Biochemist: The ribonuclease VapC presents greasy side chains, charged groups and backbone that needs hydrogen-bond partners. How does a 64-residue minibinder satisfy all three?

The target sequence is MKYLLDTNVFREIGKTAPHENVVAWLKGVDDADIAISALTVREVTKGVAKFRARKQDIAQEIERRVAATFDAFVDRILPVDRDVAALWGNLLADSEKHIDDTGIAATARVHGLVLVTRTSAI

The starting binder is QSLDIEAGVEDGILAARLYSEEDIKEALEYSDYEDGIADFDDDDDDEYERRFLNTLRFLFRLAR

Predicted starting complex, target first:
């Protein structure tokens, strides 16, 4: 387990035509080395709840598969524990510009993972 | 530059080791903060659903 994906990587890979370098990077790493944050679980869970409100007839199967997926790699889901929350709080005191992205970066720092995020700046 | 980068910023993705609060602040300056996760106030519900299902397919793959 080496990499913690920011939520914006998931948003990019969901696009019809994701950035080629994002796709290439994900293909070049072992999926077993990829971790996610509990904050990403919150975002996925929110998305499933919104999807259920729109497509009730297939939402139950999607909910079951998502739950099974989280159970299957629970050891690669990083919590917001006390140390993460403390570092995150210190960072937010300076700026609340990117609240969730800051929390994911704090998670990567505390757990010794490489932060992976989508960039638009050079 | 204090970041320990595995993937370059010019490649559209950043993979960086973070050793300090300063590293975190620097990494976040490179991060893409697109307006608009599609929300339900947007008129394109079909695109939201398609994007979300694609994201789920990726997530399901990670679990193998």
């Amino acid at each position: 387990m080496k990499y913690l994906l920011d939520t914006n990587v998931f948003r990019e890979i969901g696009k019809t035509a994701p950035h080629e370098n994002v796709v290439a990077w994900l293909k070049g790493v072992d999926d077993a080395d990829i971790a996610i944050s509990a904050l990403t679980v919150r975002e996925v869970t929110k998305g499933v709840a919104k999807f259920r409100a729109r497509k009730q007839d297939i939402a139950q199967e999607i909910e079951r598969r998502v739950a099974a997926t989280f159970d299957a790699f629970v050891d690669r889901i990083l919590p917001v524990d006390r140390d993460v929350a403390a570092l995150w709080g210190n960072l937010l005191a300076d700026s609340e510009k990117h609240i969730d992205d800051t929390g994911i970066a704090a998670t990567a720092r505390v757990h010794g993972l490489v932060l992976v995020t989508r960039t638009s700046a050079i | 530059q204090s970041l320990d980068i595995e993937a370059g910023v010019e490649d559209g993705i950043l993979a960086a080791r973070l050793y300090s609060e300063e590293d975190i602040k620097e990494a976040l300056e490179y991060s893409d903060y697109e307006d608009g996760i599609a929300d339900f106030d947007d008129d394109d519900d079909d695109e939201y659903e398609r994007r979300f299902l694609n994201t789920l397919r990726f997530l399901f793959r990670l679990a193998r």

Structural biologist: It pairs a short strand with the target's backbone and sets two helices against nonpolar patches bordered by charges. All structures and outcomes here are computed expectations, and real binding may differ. Each candidate is built on the best design so far, the template.

Biochemist: What do the binder substitutions Leu18Ile, Phe52Val and Phe58Tyr do?

Structural biologist: Predicted affinity is lower. In the loop after the strand, Ile18 keeps target Arg109 and Leu115 but loses Ala105. In the second helix, Val52 gives up target Gly47, Val48 and Phe51, while Tyr58 loses target Leu5 and Phe10. A shorter side chain and an added hydroxyl probably suit these nonpolar patches poorly.

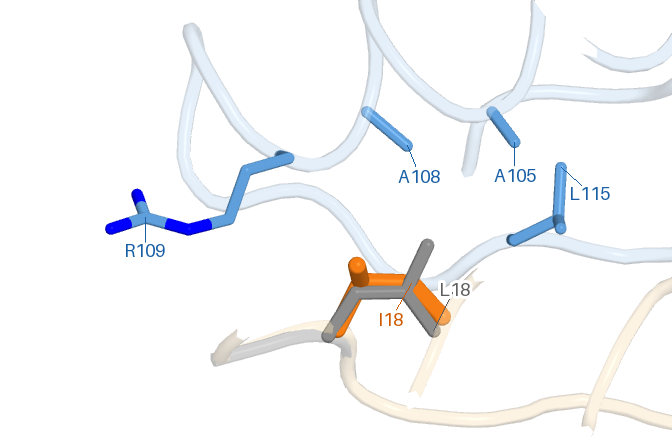
Leu18Ile, old side chain gray and new orange, with target Ala105, Arg109 and Leu115 in blue. Here and below, any dashes link polar atoms that lie close in one sampled model; a bond that most other predictions lack is treated as absent in the text.

Biochemist: What about Glu10Lys, Glu21Gln and Leu56Ala?

Structural biologist: They lower predicted affinity. Loop position 10 stays peripheral, and Gln21 in the first helix still meets target Leu87 and Leu91. Ala56 no longer reaches target Val66 from the second helix, which may be the cost.

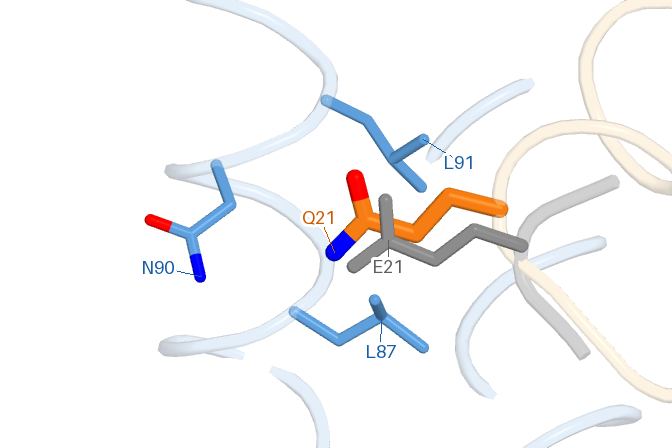
Glu21Gln beside target Leu87, Asn90 and Leu91.

Biochemist: And Glu6Phe, Ile13Ala and Asn54Leu?

Structural biologist: Predicted affinity is far lower, and the binder cannot be placed reliably. In the template, strand residue Ile13 nestles against target Val22, Trp25 and Val116, which alanine could hardly cover. The other substitutions remove side chains that hydrogen-bond to target Tyr3 and the Gly14 backbone.

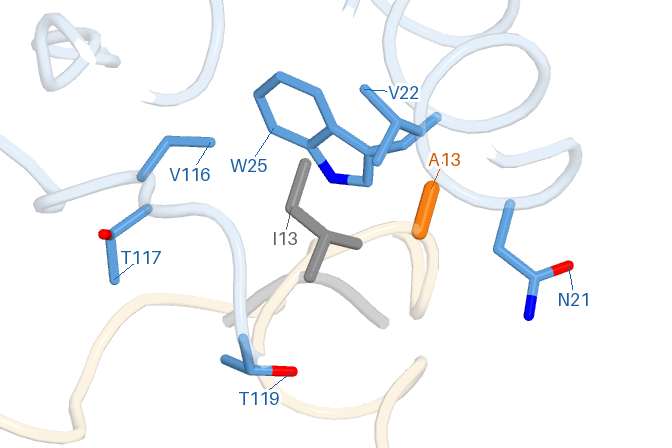
Ile13Ala with target Val22, Trp25 and Val116.

Biochemist: How do Leu14Gly, Leu53Ile and Arg64Gln fare?

Structural biologist: Much lower predicted affinity, with no trustworthy arrangement. The template's Leu14 rests on target Thr117 and Thr119, and its Leu53 on target Phe51; its Arg64 has no steady partner. Glycine may both remove packing and loosen the strand.

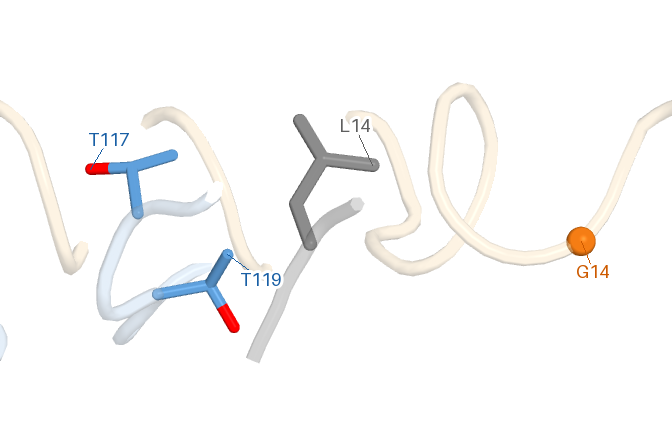
Leu14Gly with target Thr117 and Thr119.

Biochemist: Suppose we take Leu18Val, Lys25Leu and Phe60Leu.

Structural biologist: Predicted affinity falls steeply, leaving the geometry uncertain. Leu25 cannot keep lysine's salt bridge to target Asp94. The other two shrink side chains that lay against the target, at Ala105, Arg109 and Leu115, and at Arg65, Val66 and Thr69. Any could contribute.

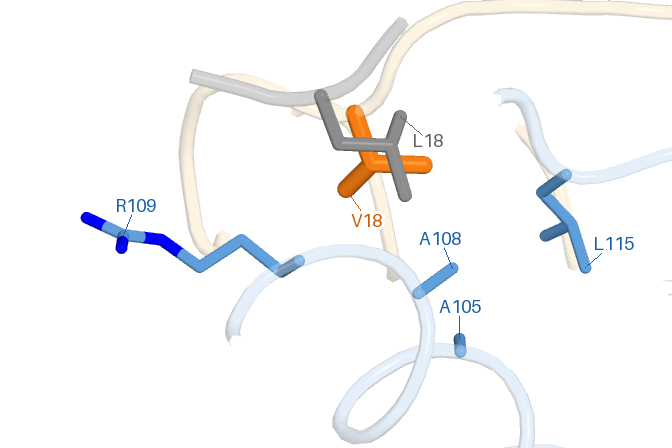
Leu18Val near target Ala105, Arg109 and Leu115.

Biochemist: What follows from Tyr19Arg, Ser31Ala and Asp43Leu?

Structural biologist: Predicted affinity is higher, and all three loop substitutions enter the template. Arg19 keeps the backbone hydrogen bond to target Arg109, and position 43 still has no stable partner. Ala31 stays against target Thr117 but loses serine's hydrogen bonds to it and Asn8. Binder Arg51 gains target Lys15, though the contacts don't clearly explain the improvement.

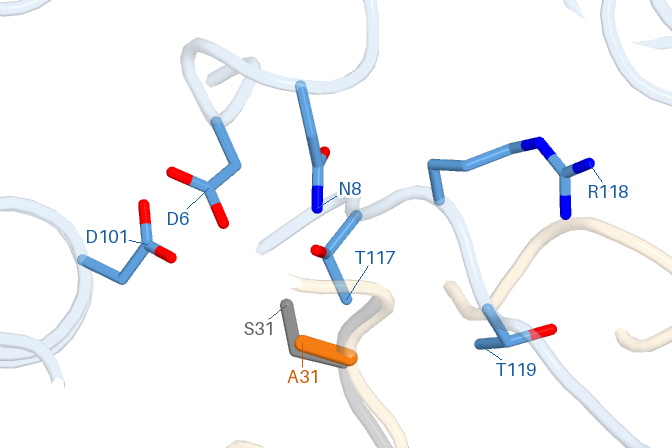
Ser31Ala among target Asn8, Asp101 and Thr117.

Biochemist: And Leu18Asn, Phe40Tyr and Leu59Ala?

Structural biologist: This candidate has far lower predicted affinity and no dependable placement. The template's Leu59 fits among target Val44, Thr69, Phe70 and Phe73, and its loop residue Phe40 leans on target Arg11. Truncating 59 and making 18 polar plausibly weaken separate hydrophobic patches.

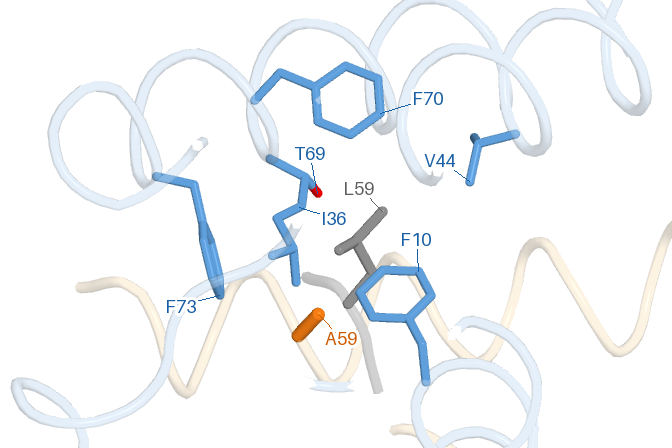
Leu59Ala with target Val44, Thr69, Phe70 and Phe73.

Biochemist: What about Arg19Trp, Asp32Gly and Arg61Lys?

Structural biologist: Predicted affinity drops sharply, and the complex is unresolved. The backbone of binder Asp32 bonded to target Asn8 and Arg118, so glycine may leave that loop too flexible. In principle, Trp19 could keep the backbone bond to target Arg109, and Lys61 the salt bridge to target Asp31.

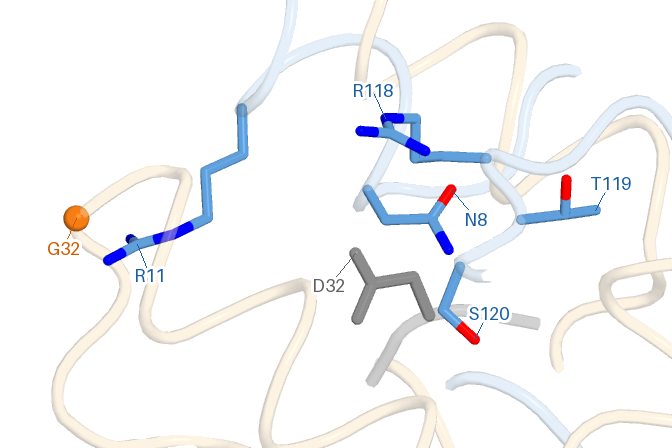
Asp32Gly with target Asn8, Arg118, Thr119 and Ser120.

Biochemist: How do Glu10Gly, Asp35Asn and Ala38Phe fare?

Structural biologist: They raise predicted affinity and are carried forward. In the long loop, Ala38 only grazed target Gly47 and Lys50, whereas Phe38 settles onto target Val44 and Gly47. Positions 10 and 35 remain marginal. Covering nonpolar surface with the ring is a likely reason, although that substitution isn't isolated.

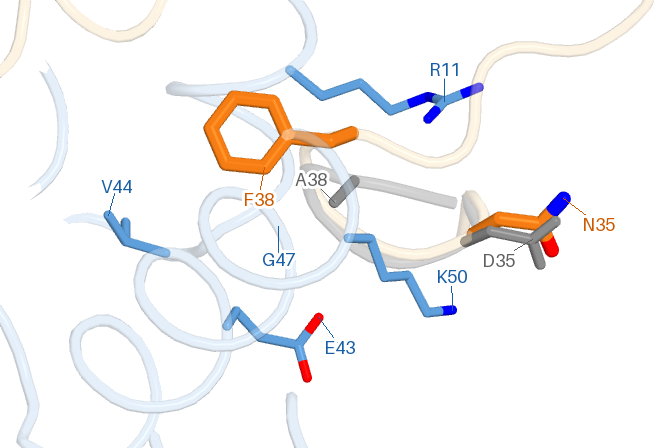
Ala38Phe and Asp35Asn with target Arg11, Val44, Gly47 and Lys50.

Biochemist: What happens with Gly12Val, Ile13Thr and Leu62Lys?

Structural biologist: Predicted affinity is much lower. Val12 meets target His19 but loses a backbone bond to Arg118. Thr13 keeps target Trp25 without Val22 or Val116. Lys62, late in the second helix, trades target Phe10 and Ile34 for a salt bridge to Asp31 and a hydrogen bond to Leu26. Polar gains apparently don't repay the lost packing.

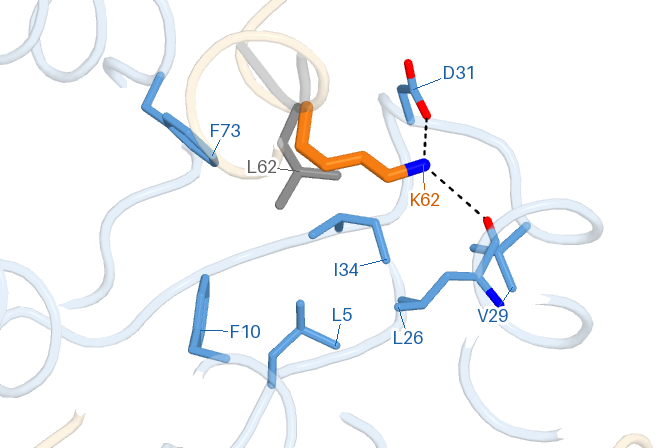
Leu62Lys among target Phe10, Leu26, Asp31 and Ile34.

Biochemist: And Arg19Ile, Ile24Met and Glu49Met?

Structural biologist: The result is far lower predicted affinity. Ile19 retains its backbone bond, and Met24 in the first helix adds target Leu87 to Leu91, Ala105 and Arg109. Met49 still touches target Phe51 and Lys55 but forfeits the salt bridge to the latter. That may matter, as may binder Leu18 losing target Arg109.

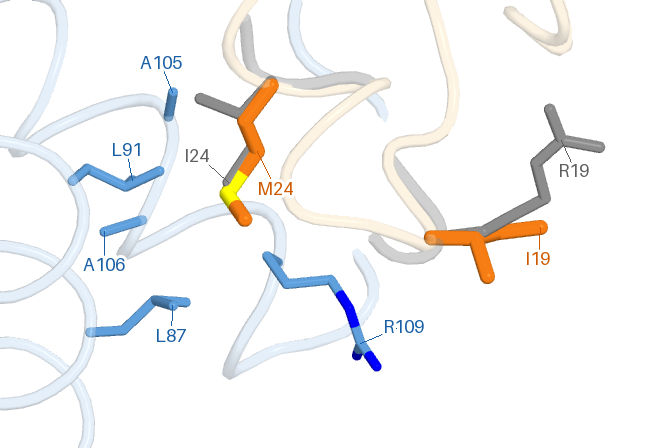
Ile24Met and Arg19Ile with target Leu87, Leu91, Ala105 and Arg109.

Biochemist: What do Ala15Ser, Tyr33Gly and Phe38Pro give?

Structural biologist: A large fall in predicted affinity. Ser15 skims the same surface as alanine did. Gly33 loses target Asp101 and only brushes His98, while Pro38 leaves target Val44 and Gly47. The loop's aromatic rings seem to supply useful packing.

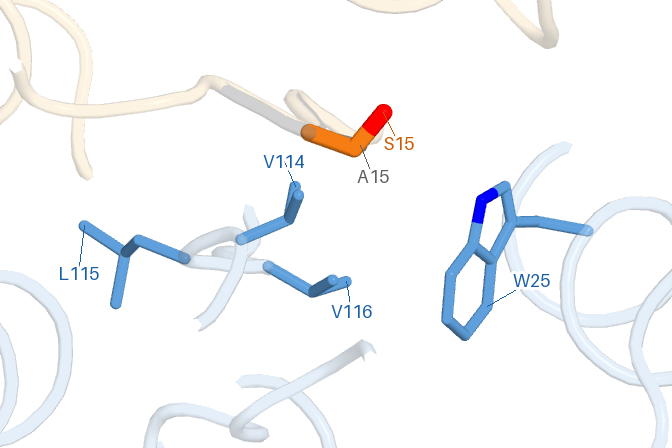
Ala15Ser near target Trp25, Val114, Leu115 and Val116.

Biochemist: Consider Leu14Ile, Ala31Ile and Arg61Tyr.

Structural biologist: Predicted affinity is essentially unchanged, so the template stays. Ile14 preserves strand pairing and adds target Thr119, and Ile31 adds target Asp101. Tyr61 loses the salt bridge to target Asp31, which binder Arg64 takes up. Gains and losses may cancel.

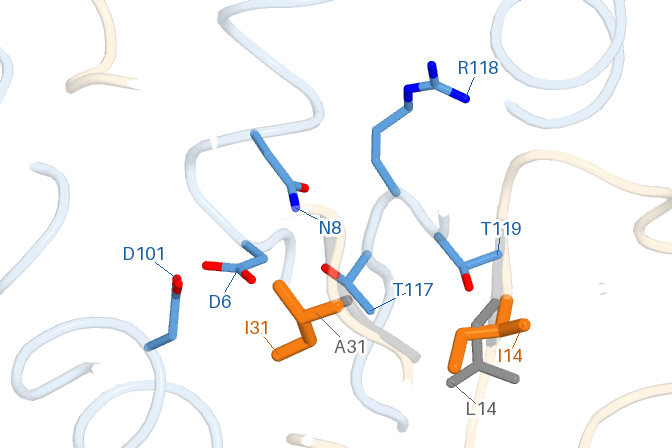
Leu14Ile and Ala31Ile with target Asp101, Thr117 and Thr119.

Biochemist: What about Val9Pro, Lys25Arg, Asp32Val and Asn54Arg?

Structural biologist: Predicted affinity comes out higher, making this the template. Loop residue Val9 scarcely reached target Trp25, whereas Pro9 sits against target Ile122. Arg25 keeps the salt bridge to target Asp94, Val32 the backbone bonds to target Asn8 and Arg118, and binder Arg54 the bond to target Gly14. Proline's contact may help, but the credit can't be divided.

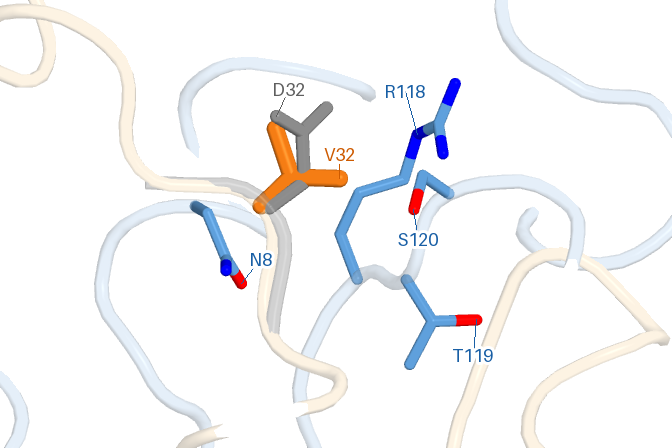
Asp32Val beside target Asn8, Arg118, Thr119 and Ser120.

Biochemist: And Gly12Thr, Ile13Phe and Asp45Trp?

Structural biologist: They leave predicted affinity far lower. Thr12 adds target His19, Asn21 and Ile122, but Phe13 exchanges target Val116 for Asn21, and Trp45 loses the second helix's salt bridge to target Arg54. The binder shifts, perhaps because the start of its strand cannot accommodate the bulk.

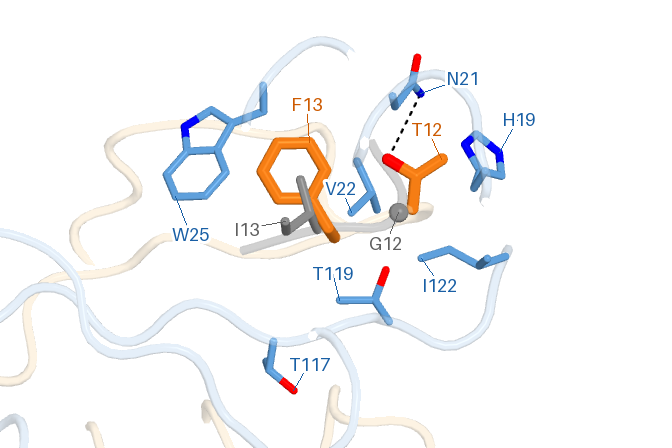
Ile13Phe and Gly12Thr with target His19, Asn21, Val22 and Trp25.

Biochemist: How about Glu6Ile, Gly12Ser, Leu14Thr and Asp45Tyr?

Structural biologist: Again predicted affinity is much lower, with no credible binding mode. The carboxylates that paired with target Tyr3 and Arg54 are gone, and both residues whose backbones paired with target Thr119 and Thr117 change. Which matters most is unclear.

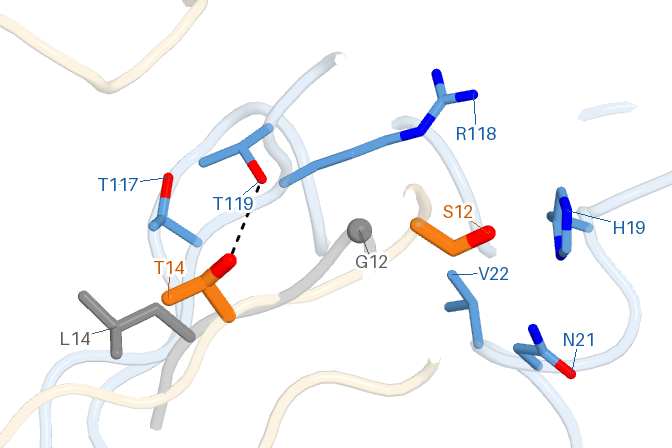
Gly12Ser and Leu14Thr near target Asn21, Thr117 and Thr119.

Biochemist: What comes of Arg17Val, Tyr30Gly and Ala63Gly?

Structural biologist: Lower predicted affinity. Position 17 remains at the fringe of target Val114. Gly30 replaces packing against target Thr119 with a backbone hydrogen bond, and Gly63 largely withdraws from target Thr69 and Phe73. Both glycines fall in helices, which they may destabilize.

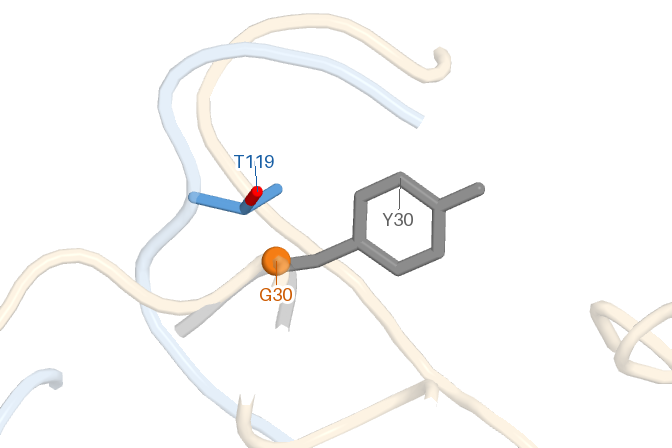
Tyr30Gly beside target Thr119.

Biochemist: And Arg51Ala, Phe58Leu and Leu59Glu?

Structural biologist: Predicted affinity is far below the template's. Ala51 loses target Lys15. Leu58 keeps target Ile13 but not Leu5, Phe10 or Leu26, and Glu59 abandons target Val44, Phe70 and Phe73. Burying a carboxylate there would probably be costly.

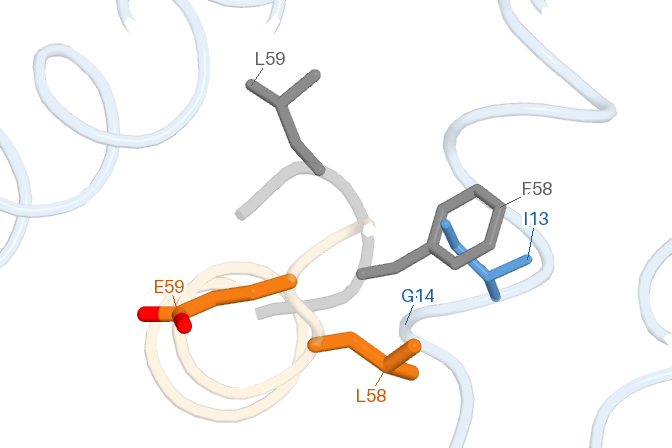
Leu59Glu and Phe58Leu with target Ile13 and Gly14.

Biochemist: What do Arg17Leu, Ile24Ala, Arg25Val and Asp45Gln do?

Structural biologist: They lower predicted affinity greatly, and the binder's position becomes uncertain. Arg17 was peripheral, but Ile24 lay against target Leu91, Ala105 and Arg109. Trimming it while removing the charged partners of target Asp94 and Arg54 may loosen both helices' hold.

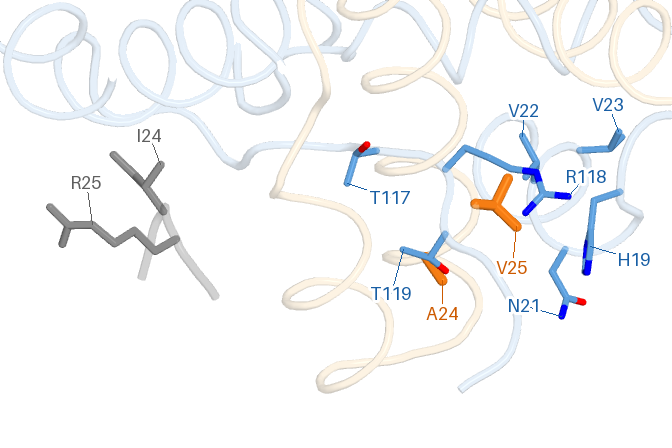
Ile24Ala and Arg25Val overlaid on the template's pose, with target His19, Asn21, Thr117 and Thr119 drawn.

Biochemist: Which design is best overall?

Structural biologist: The one carrying Val9Pro, Glu10Gly, Tyr19Arg, Lys25Arg, Ser31Ala, Asp32Val, Asp35Asn, Ala38Phe, Asp43Leu and Asn54Arg. Its predicted affinity is far higher than the starting binder's, and its interface is modelled confidently.

Its sequence is QSLDIEAGPGDGILAARLRSEEDIREALEYAVYENGIFDFDDLDDDEYERRFLRTLRFLFRLAR

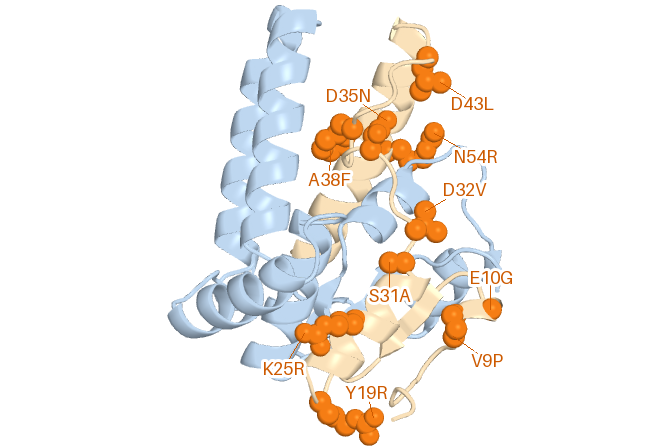
The whole final complex, target pale blue and binder pale orange, with side chains that differ from the start as orange spheres.

Biochemist: So what does this target want from a binder?

Structural biologist: The substitutions come in groups, so individual preferences are inferred. The predictions favor a paired strand with Gly12 leading into Ile13 and an aliphatic residue at 14, followed by Leu18 and Ile24. They favor aromatic loop residues at 33 and 38, and a hydrophobic second-helix face of Phe52, Leu56, Phe58, Leu59 and Leu62. Salt bridges call for a positive residue at 25 and acidic ones at 45 and 49.

They disfavor shrinking those hydrophobic residues or making them polar, enlarging 12 or 13, and putting glycine into the strand, the helices or positions 32 and 33.